The target is HypA, a hydrogenase maturation factor from cyanobacteria: MHEVDMTRCLLQALEDWRTQHPMQPRVGTVHLLVGAFTCVEPSQLRLSFAAAVEDTWLAGARLSIVSVPLVGECRVCGNSYRPDPACGYASPCCGHPLETILSGRELKIQRIDYSQPQTCGPPVQSNPCR

The starting binder is a nanobody: EVQLVESGGGVVQPGGSLRLSCAASGFTLSSYDSYWYRQAAGIERELIASISSGGSTNYVDSVKGRFTISRDNSENTMYLQMNSLRAEDTGLYYCASDVRYRSRSIFPVEYWGQGTLVTVSS

Computed backbone of the complex, before any changes:
Amino acid sequence: MHEVDMTRCLLQALEDWRTQHPMQPRVGTVHLLVGAFTCVEPSQLRLSFAAAVEDTWLAGARLSIVSVPLVGECRVCGNSYRPDPACGYASPCCGHPLETILSGRELKIQRIDYSQPQTCGPPVQSNPCR
Amino acid sequence: EVQLVESGGGVVQPGGSLRLSCAASGFTLSSYDSYWYRQAAGIERELIASISSGGSTNYVDSVKGRFTISRDNSENTMYLQMNSLRAEDTGLYYCASDVRYRSRSIFPVEYWGQGTLVTVSS
């Protein structure tokens, strides 16, 4: 997915989230969880986001991206492993191909740090002050 | 409006059981992935169990075989059955769901409840 299109989707998700906050939230940091088995380049997404938020209600918002490794599960023994493309993503235990993915495909807003005008306390999604 | 409310916490002796509930409003629980987290004093919040929209469950090793996550779609409620409780299970338990405001959004937002306290002590 092109980073500009992904940024547009992210801004839309933030706009939708904003409708739950009529007090005009001021976003500081948007925390993304991004799996290594996605087509997302974090540095490119950060740059595209920074440019896109200028002159919008999100002005000054920053993007914090945590990358989640690709982890598979062996179908024979049930143990987790890190698939290696040099080995065809196969389980080191039994040699079977990767069929079950435990992590690495995440794409979500995990947390939004924000404040509201003349409200108390830190960003409110995890600790509301009203 | 999206809201999650936990209940069912309390004081229990080691080896005892509790069932936590997470009632959702403003969205359909079964449409999204949902989670239980816990937070002991002085420790970061830890993911302990998950249930996908399709019903697949996953657990961290420390609770496997003792805790069971489930969902009642008719009541729009998720549960955590906690058996064989230990002192180390003491903490504040939160439920969370990855909510999409548009069915085609690629970025869900994770919403949290306010937590319910579980204390395991003799």

The site on HypA has a helical part, including Cys9, Leu10, Asp16 and Trp17, beside a strand carrying Leu107, Lys108, Ile109 and Gln110. The nanobody meets it mainly through its third binding loop, CDR3. Residues are numbered sequentially along each chain, not by an antibody scheme.

Every structure and ranking here comes from prediction, with no affinity measured. Each trial makes one or two swaps in the parent, the best design so far, and is compared with it.

Trial 1, F107M in CDR3, ranks worse. In the parent, Phe107 lies against the target's Met6, Cys9, Leu10, Leu32, Leu107 and Ile109, a hydrophobic patch spanning helix and strands. Methionine is also nonpolar, but its flexible chain may fill this space less firmly. The variant cannot be placed reliably, so this remains an inference.

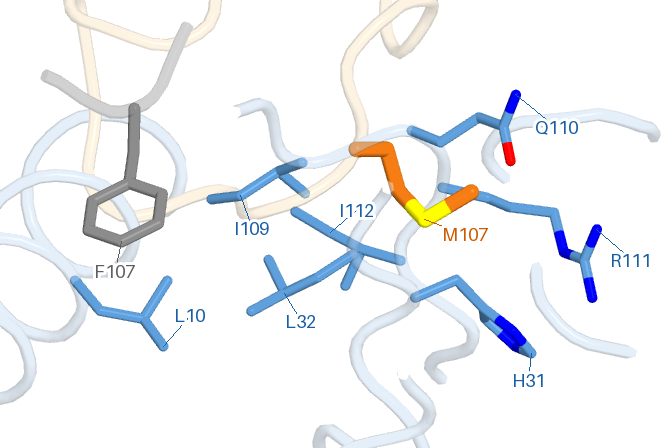
F107M laid onto the parent's pose, with the old side chain gray, the new one orange, and target residues including Leu10, Leu32 and Ile109 blue. Dashes in these pictures mark polar contacts in a single prediction; the text goes by what most predictions agree on, which may be fewer bonds.

With D98G in trial 2, predicted affinity falls. The binder's Asp98 rests against the target's Lys108 and forms a salt bridge with it. The variant's binding position is uncertain, but glycine can supply neither the charge nor the packing, and it may also loosen CDR3.

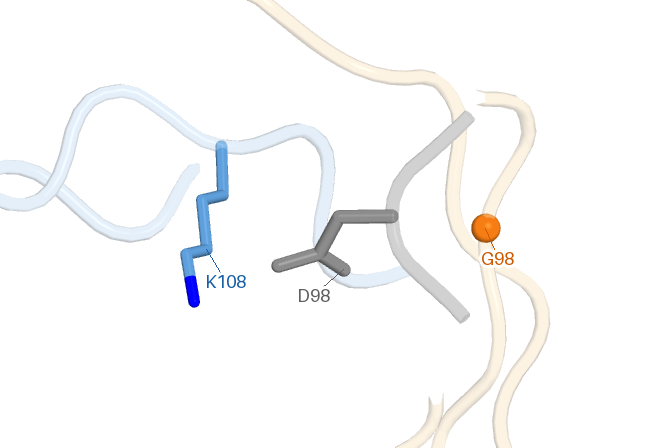
D98G beside the target's Lys108.

Trial 3 makes R102H, which is predicted to bind more weakly. Arg102 lies along the target's Gln12 and Asp16, pairing its charge with the aspartate. Histidine's mostly neutral ring may give up that pairing while fitting awkwardly against the helix, though no dependable model shows its contacts.

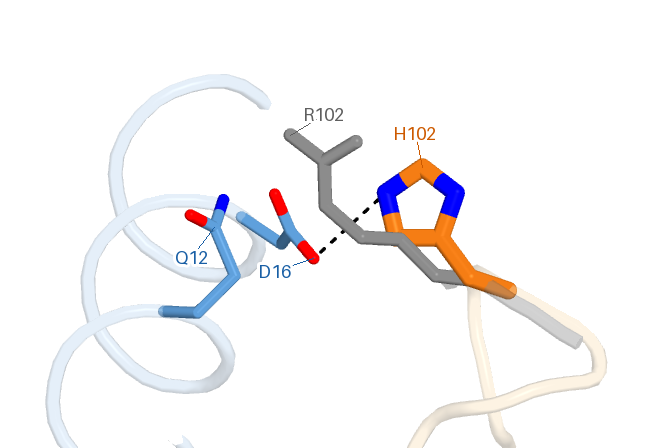
R102H with the target's Gln12 and Asp16.

Trial 4 combines R102S and F107I and ranks better. Ser102 only grazes the target's Asp16, so the salt bridge is dispensable in this combination. Ile107 keeps the target's Cys9, Leu10, Leu107 and Ile109, gives up Met6 and Leu32, and adds Lys108. A compact, branched side chain may seat well here, but neither swap can be credited separately. Both pass into the new parent.

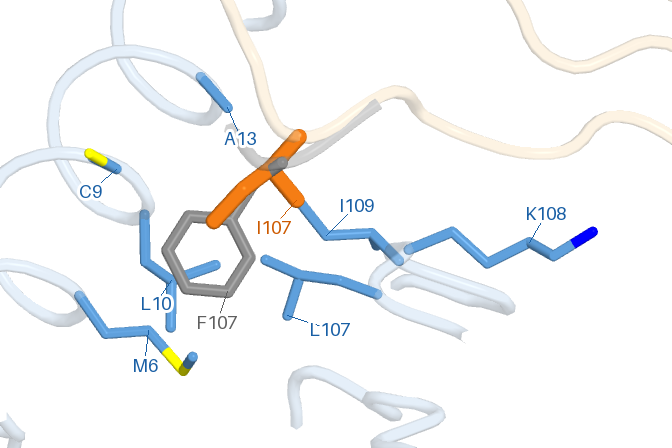
F107I among the target's Cys9, Leu10, Leu107, Lys108 and Ile109.

In trial 5, S105Y is expected to reduce affinity sharply. The parent's Ser105 makes a hydrogen bond to Asp16 on the target helix. Tyrosine also has a hydroxyl, but carries it beyond a large ring, probably too far out to make the same bond. No convincing bound arrangement emerges.

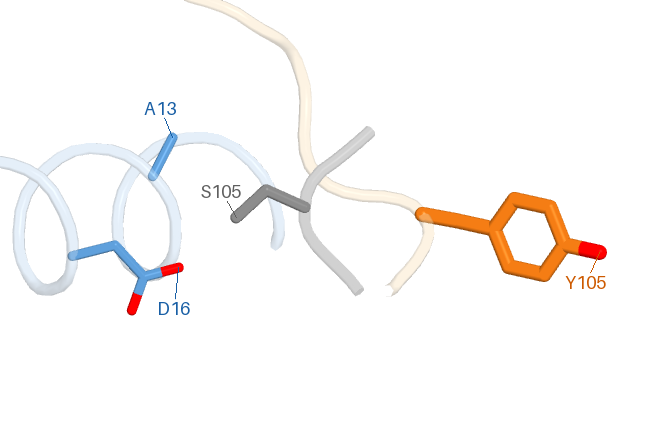
S105Y overlaid on the parent's pose, near the target's Ala13 and Asp16.

Y101Q and P108E together, in trial 6, rank far worse. Tyr101 normally covers the target's Asp16, Trp17 and Gln20, while Pro108 touches Lys108 and makes a backbone hydrogen bond with Ile109. The swaps remove a broad aromatic surface and a backbone restraint at once. Either loss could matter, and the variant's structure is too uncertain to separate them.

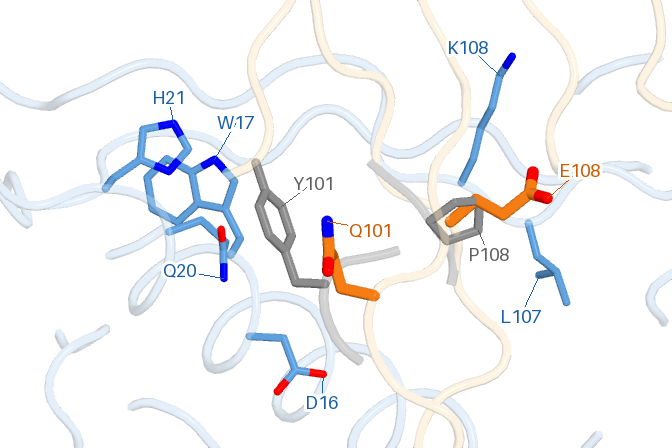
Y101Q and P108E with the target's Asp16, Trp17, Gln20 and Lys108.

Trial 7, I106P, leaves predicted affinity about the same. Proline contacts the target's Cys9 just as isoleucine does, and the neighbouring Ser105 gains a contact with the target's Ala13. A modest nonpolar surface seems sufficient at this position. The parent keeps Ile106.

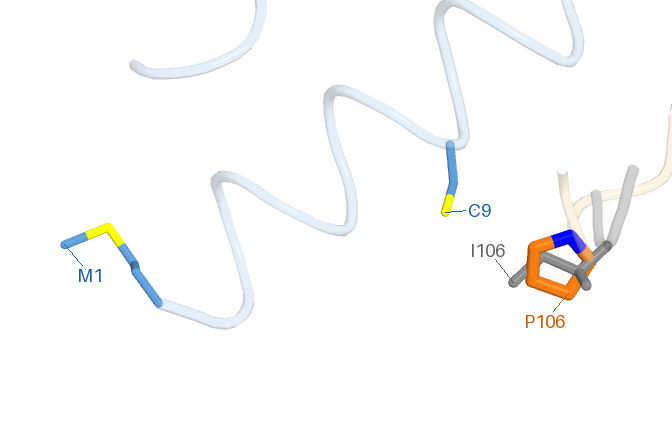
I106P with the target's Met1 and Cys9.

Trial 8 pairs S105L with I107L, and predicted affinity falls steeply. Leucine cannot reproduce Ser105's hydrogen bond to the target's Asp16. At binder position 107, moving the branch point could disturb the fit against the target's Leu10 and Ile109. Without a trustworthy model or either swap alone, the blame cannot be divided.

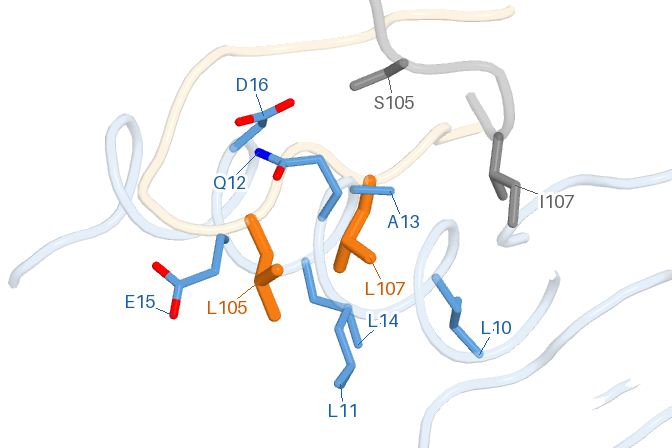
S105L and I107L laid onto the parent's pose, with the target's Leu10, Ala13 and Asp16.

The S105I variant of trial 9 is predicted to bind much more weakly, and its placement is unresolved. Isoleucine puts a branched hydrocarbon where serine offers a hydroxyl to the target's Asp16. Read alongside tyrosine, this single swap suggests that the position needs a small hydrogen-bonding side chain.

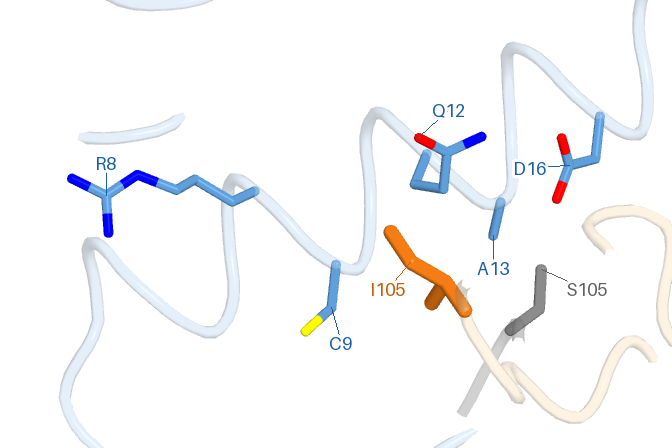
S105I overlaid on the parent's pose, near the target's Gln12, Ala13 and Asp16.

Trial 10, P108D, ranks far worse. Pro108 sits against the target's Lys108, so an acid might look attractive, yet the variant has no well-defined binding mode. Proline's ring probably holds the loop in shape for its backbone bond to the target's Ile109, something a nearby opposite charge would not replace.

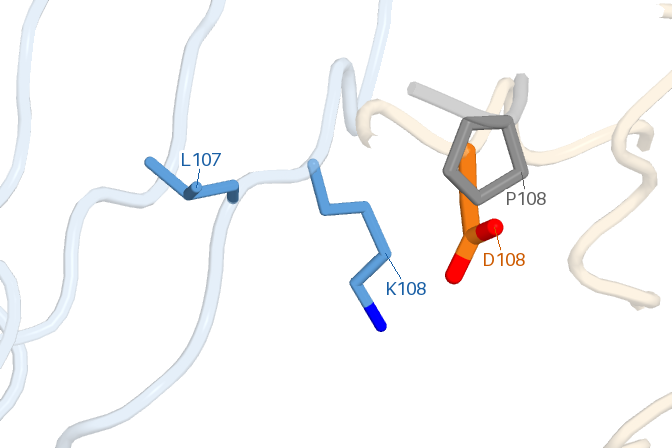
P108D beside the target's Leu107 and Lys108.

In trial 11, S102D with Y111D is expected to reduce affinity greatly. The parent's contacts here are light: Ser102 brushes the target's Asp16, and Tyr111 its Trp17 and His21. Asp102 might repel Asp16, and Asp111 removes a ring that may support CDR3. With two swaps and an unreliable structure, both ideas stay tentative.

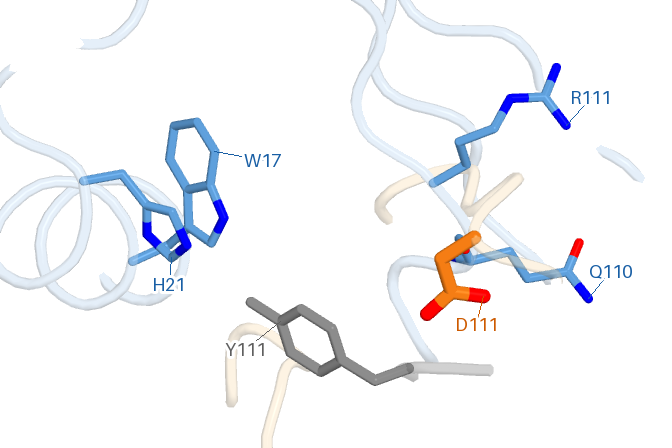
Y111D laid onto the parent's pose, with the target's Trp17, His21, Gln110 and Arg111.

With E110M in trial 12, predicted affinity rises. The binder's Glu110 forms a salt bridge with the target's Lys108 and a backbone hydrogen bond with Ile109. Methionine loses the bridge but keeps the backbone bond and lies against both Lys108 and Gln110. The binder's framework residue Trp112 also gains a hydrogen bond to the backbone of Gln110. Closer packing along the strand plausibly outweighs the lost charge, especially as Asp98 remains to pair with the lysine. Met110 is carried forward.

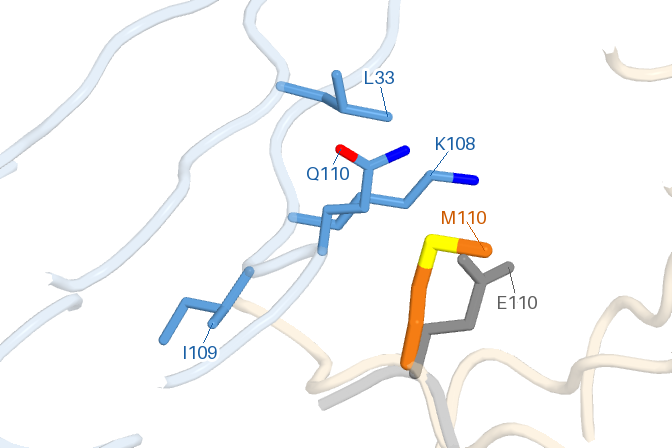
E110M with the target's Lys108, Ile109 and Gln110.

Trial 13 makes R104Y, which is predicted to bind far more weakly. Arg104 in CDR3 scarcely reaches the target's Gln12, and the tyrosine variant cannot be positioned with any certainty. The contacts do not explain a loss this large.

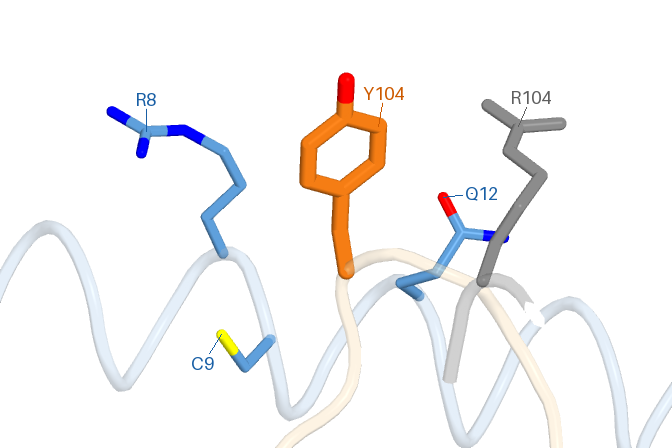
R104Y overlaid on the parent's pose, near the target's Arg8, Cys9 and Gln12.

S105N, in trial 14, is expected to enhance affinity. Asparagine keeps serine's hydrogen bond to the target's Asp16, and its short polar side chain presumably fits where tyrosine and isoleucine do not. Elsewhere, the binder's framework residue Asp61 gains a hydrogen bond to the backbone of the target's Ser80, so a small shift in seating may contribute. This variant becomes the parent.

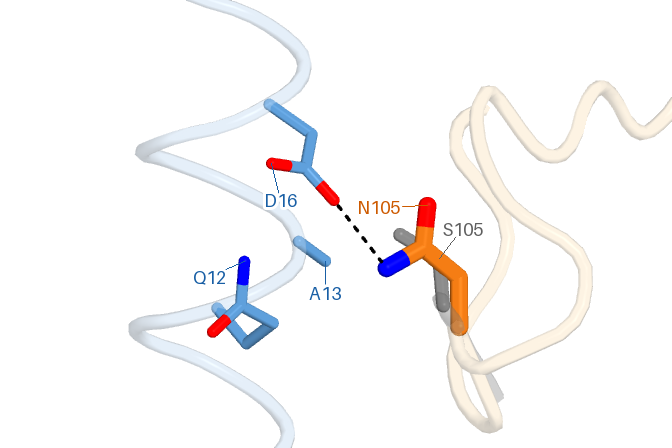
S105N with the target's Gln12, Ala13 and Asp16.

Trial 15, Y35H in CDR1, ranks about level with the parent. Tyrosine and histidine each make a hydrogen bond to the target's Lys108, which suggests that either polar ring can serve. Tyr35 stays.

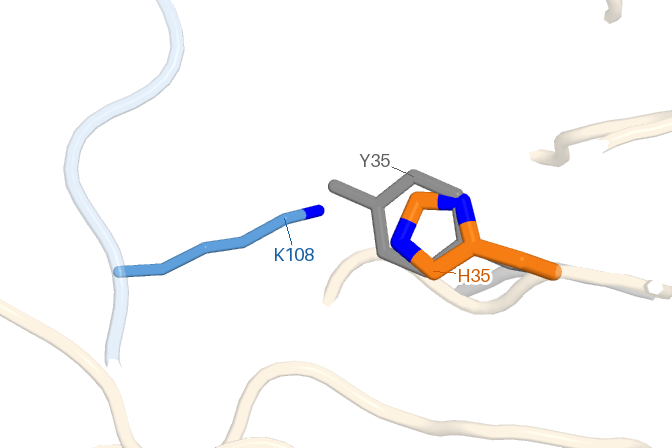
Y35H beside the target's Lys108.

Trial 16, P108W, ranks far worse. Tryptophan preserves proline's contact with the target's Lys108 and backbone bond to Ile109, and adds a backbone bond to Leu107. The binder's Val2, Asn105 and Ile106 also gain contacts with the target's Gln20, Cys9 and Leu107, respectively. However, the binder's Asn58 leaves the target's Leu102, and Asp61 loses both hydrogen bonds to Ser80. Replacing proline may reshape the loop and tilt the nanobody, so that local gains come at a cost elsewhere. Pro108 is retained.

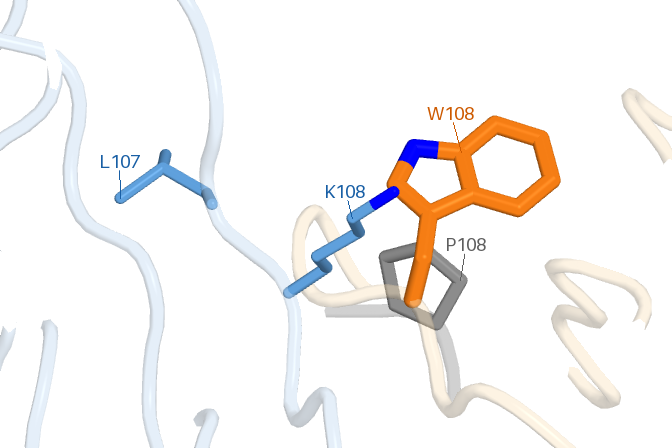
P108W with the target's Leu107 and Lys108.

The best design overall is that of trial 14, carrying R102S, S105N, F107I and E110M: EVQLVESGGGVVQPGGSLRLSCAASGFTLSSYDSYWYRQAAGIERELIASISSGGSTNYVDSVKGRFTISRDNSENTMYLQMNSLRAEDTGLYYCASDVRYSSRNIIPVMYWGQGTLVTVSS

It ranks far better than the start, and its interface is modelled with confidence.

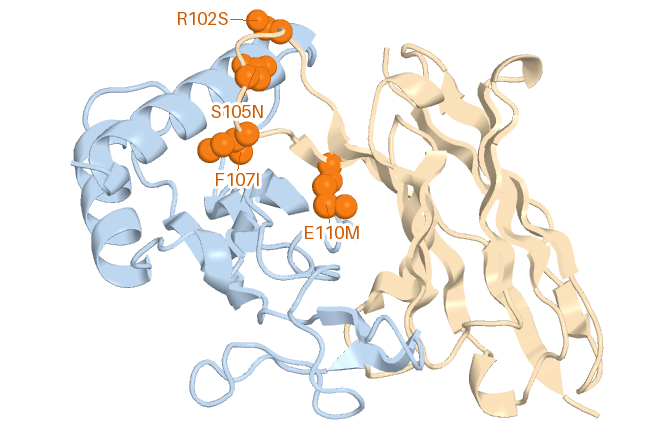
The final complex, with HypA pale blue, the nanobody pale orange, and side chains that differ from the start as orange spheres.

The predictions favour a CDR3 that engages HypA's helix and strand together. Toward the helix, the preferred binder has aromatic Tyr101 over the target's Trp17 and Gln20, and a short hydrogen-bond donor for Asp16 at position 105, with asparagine ahead of serine. Between helix and strand it places a firmly shaped hydrophobic residue at 107, the best tested being isoleucine accompanied by Ser102.

Along the strand, the binder's Pro108 and Met110 make backbone bonds to the target's Ile109, with nonpolar Val109 packed between them. The target's Lys108 is met by an acid at binder position 98 and a hydrogen-bonding ring at 35. Farther out, the binder's Asn58, Asp61 and Lys64 reach the target's Leu102, Ser80 and Glu73, contacts probably worth preserving although no swap tests them directly.

Binder positions 35 and 106 show some latitude. The predictions argue against bulky or greasy side chains at 105, replacing Pro108, removing the acid at 98, and placing histidine at 102, tyrosine at 104 or methionine at 107. They also disfavour adding acids at 102 and 111 together, however light the contacts there appear.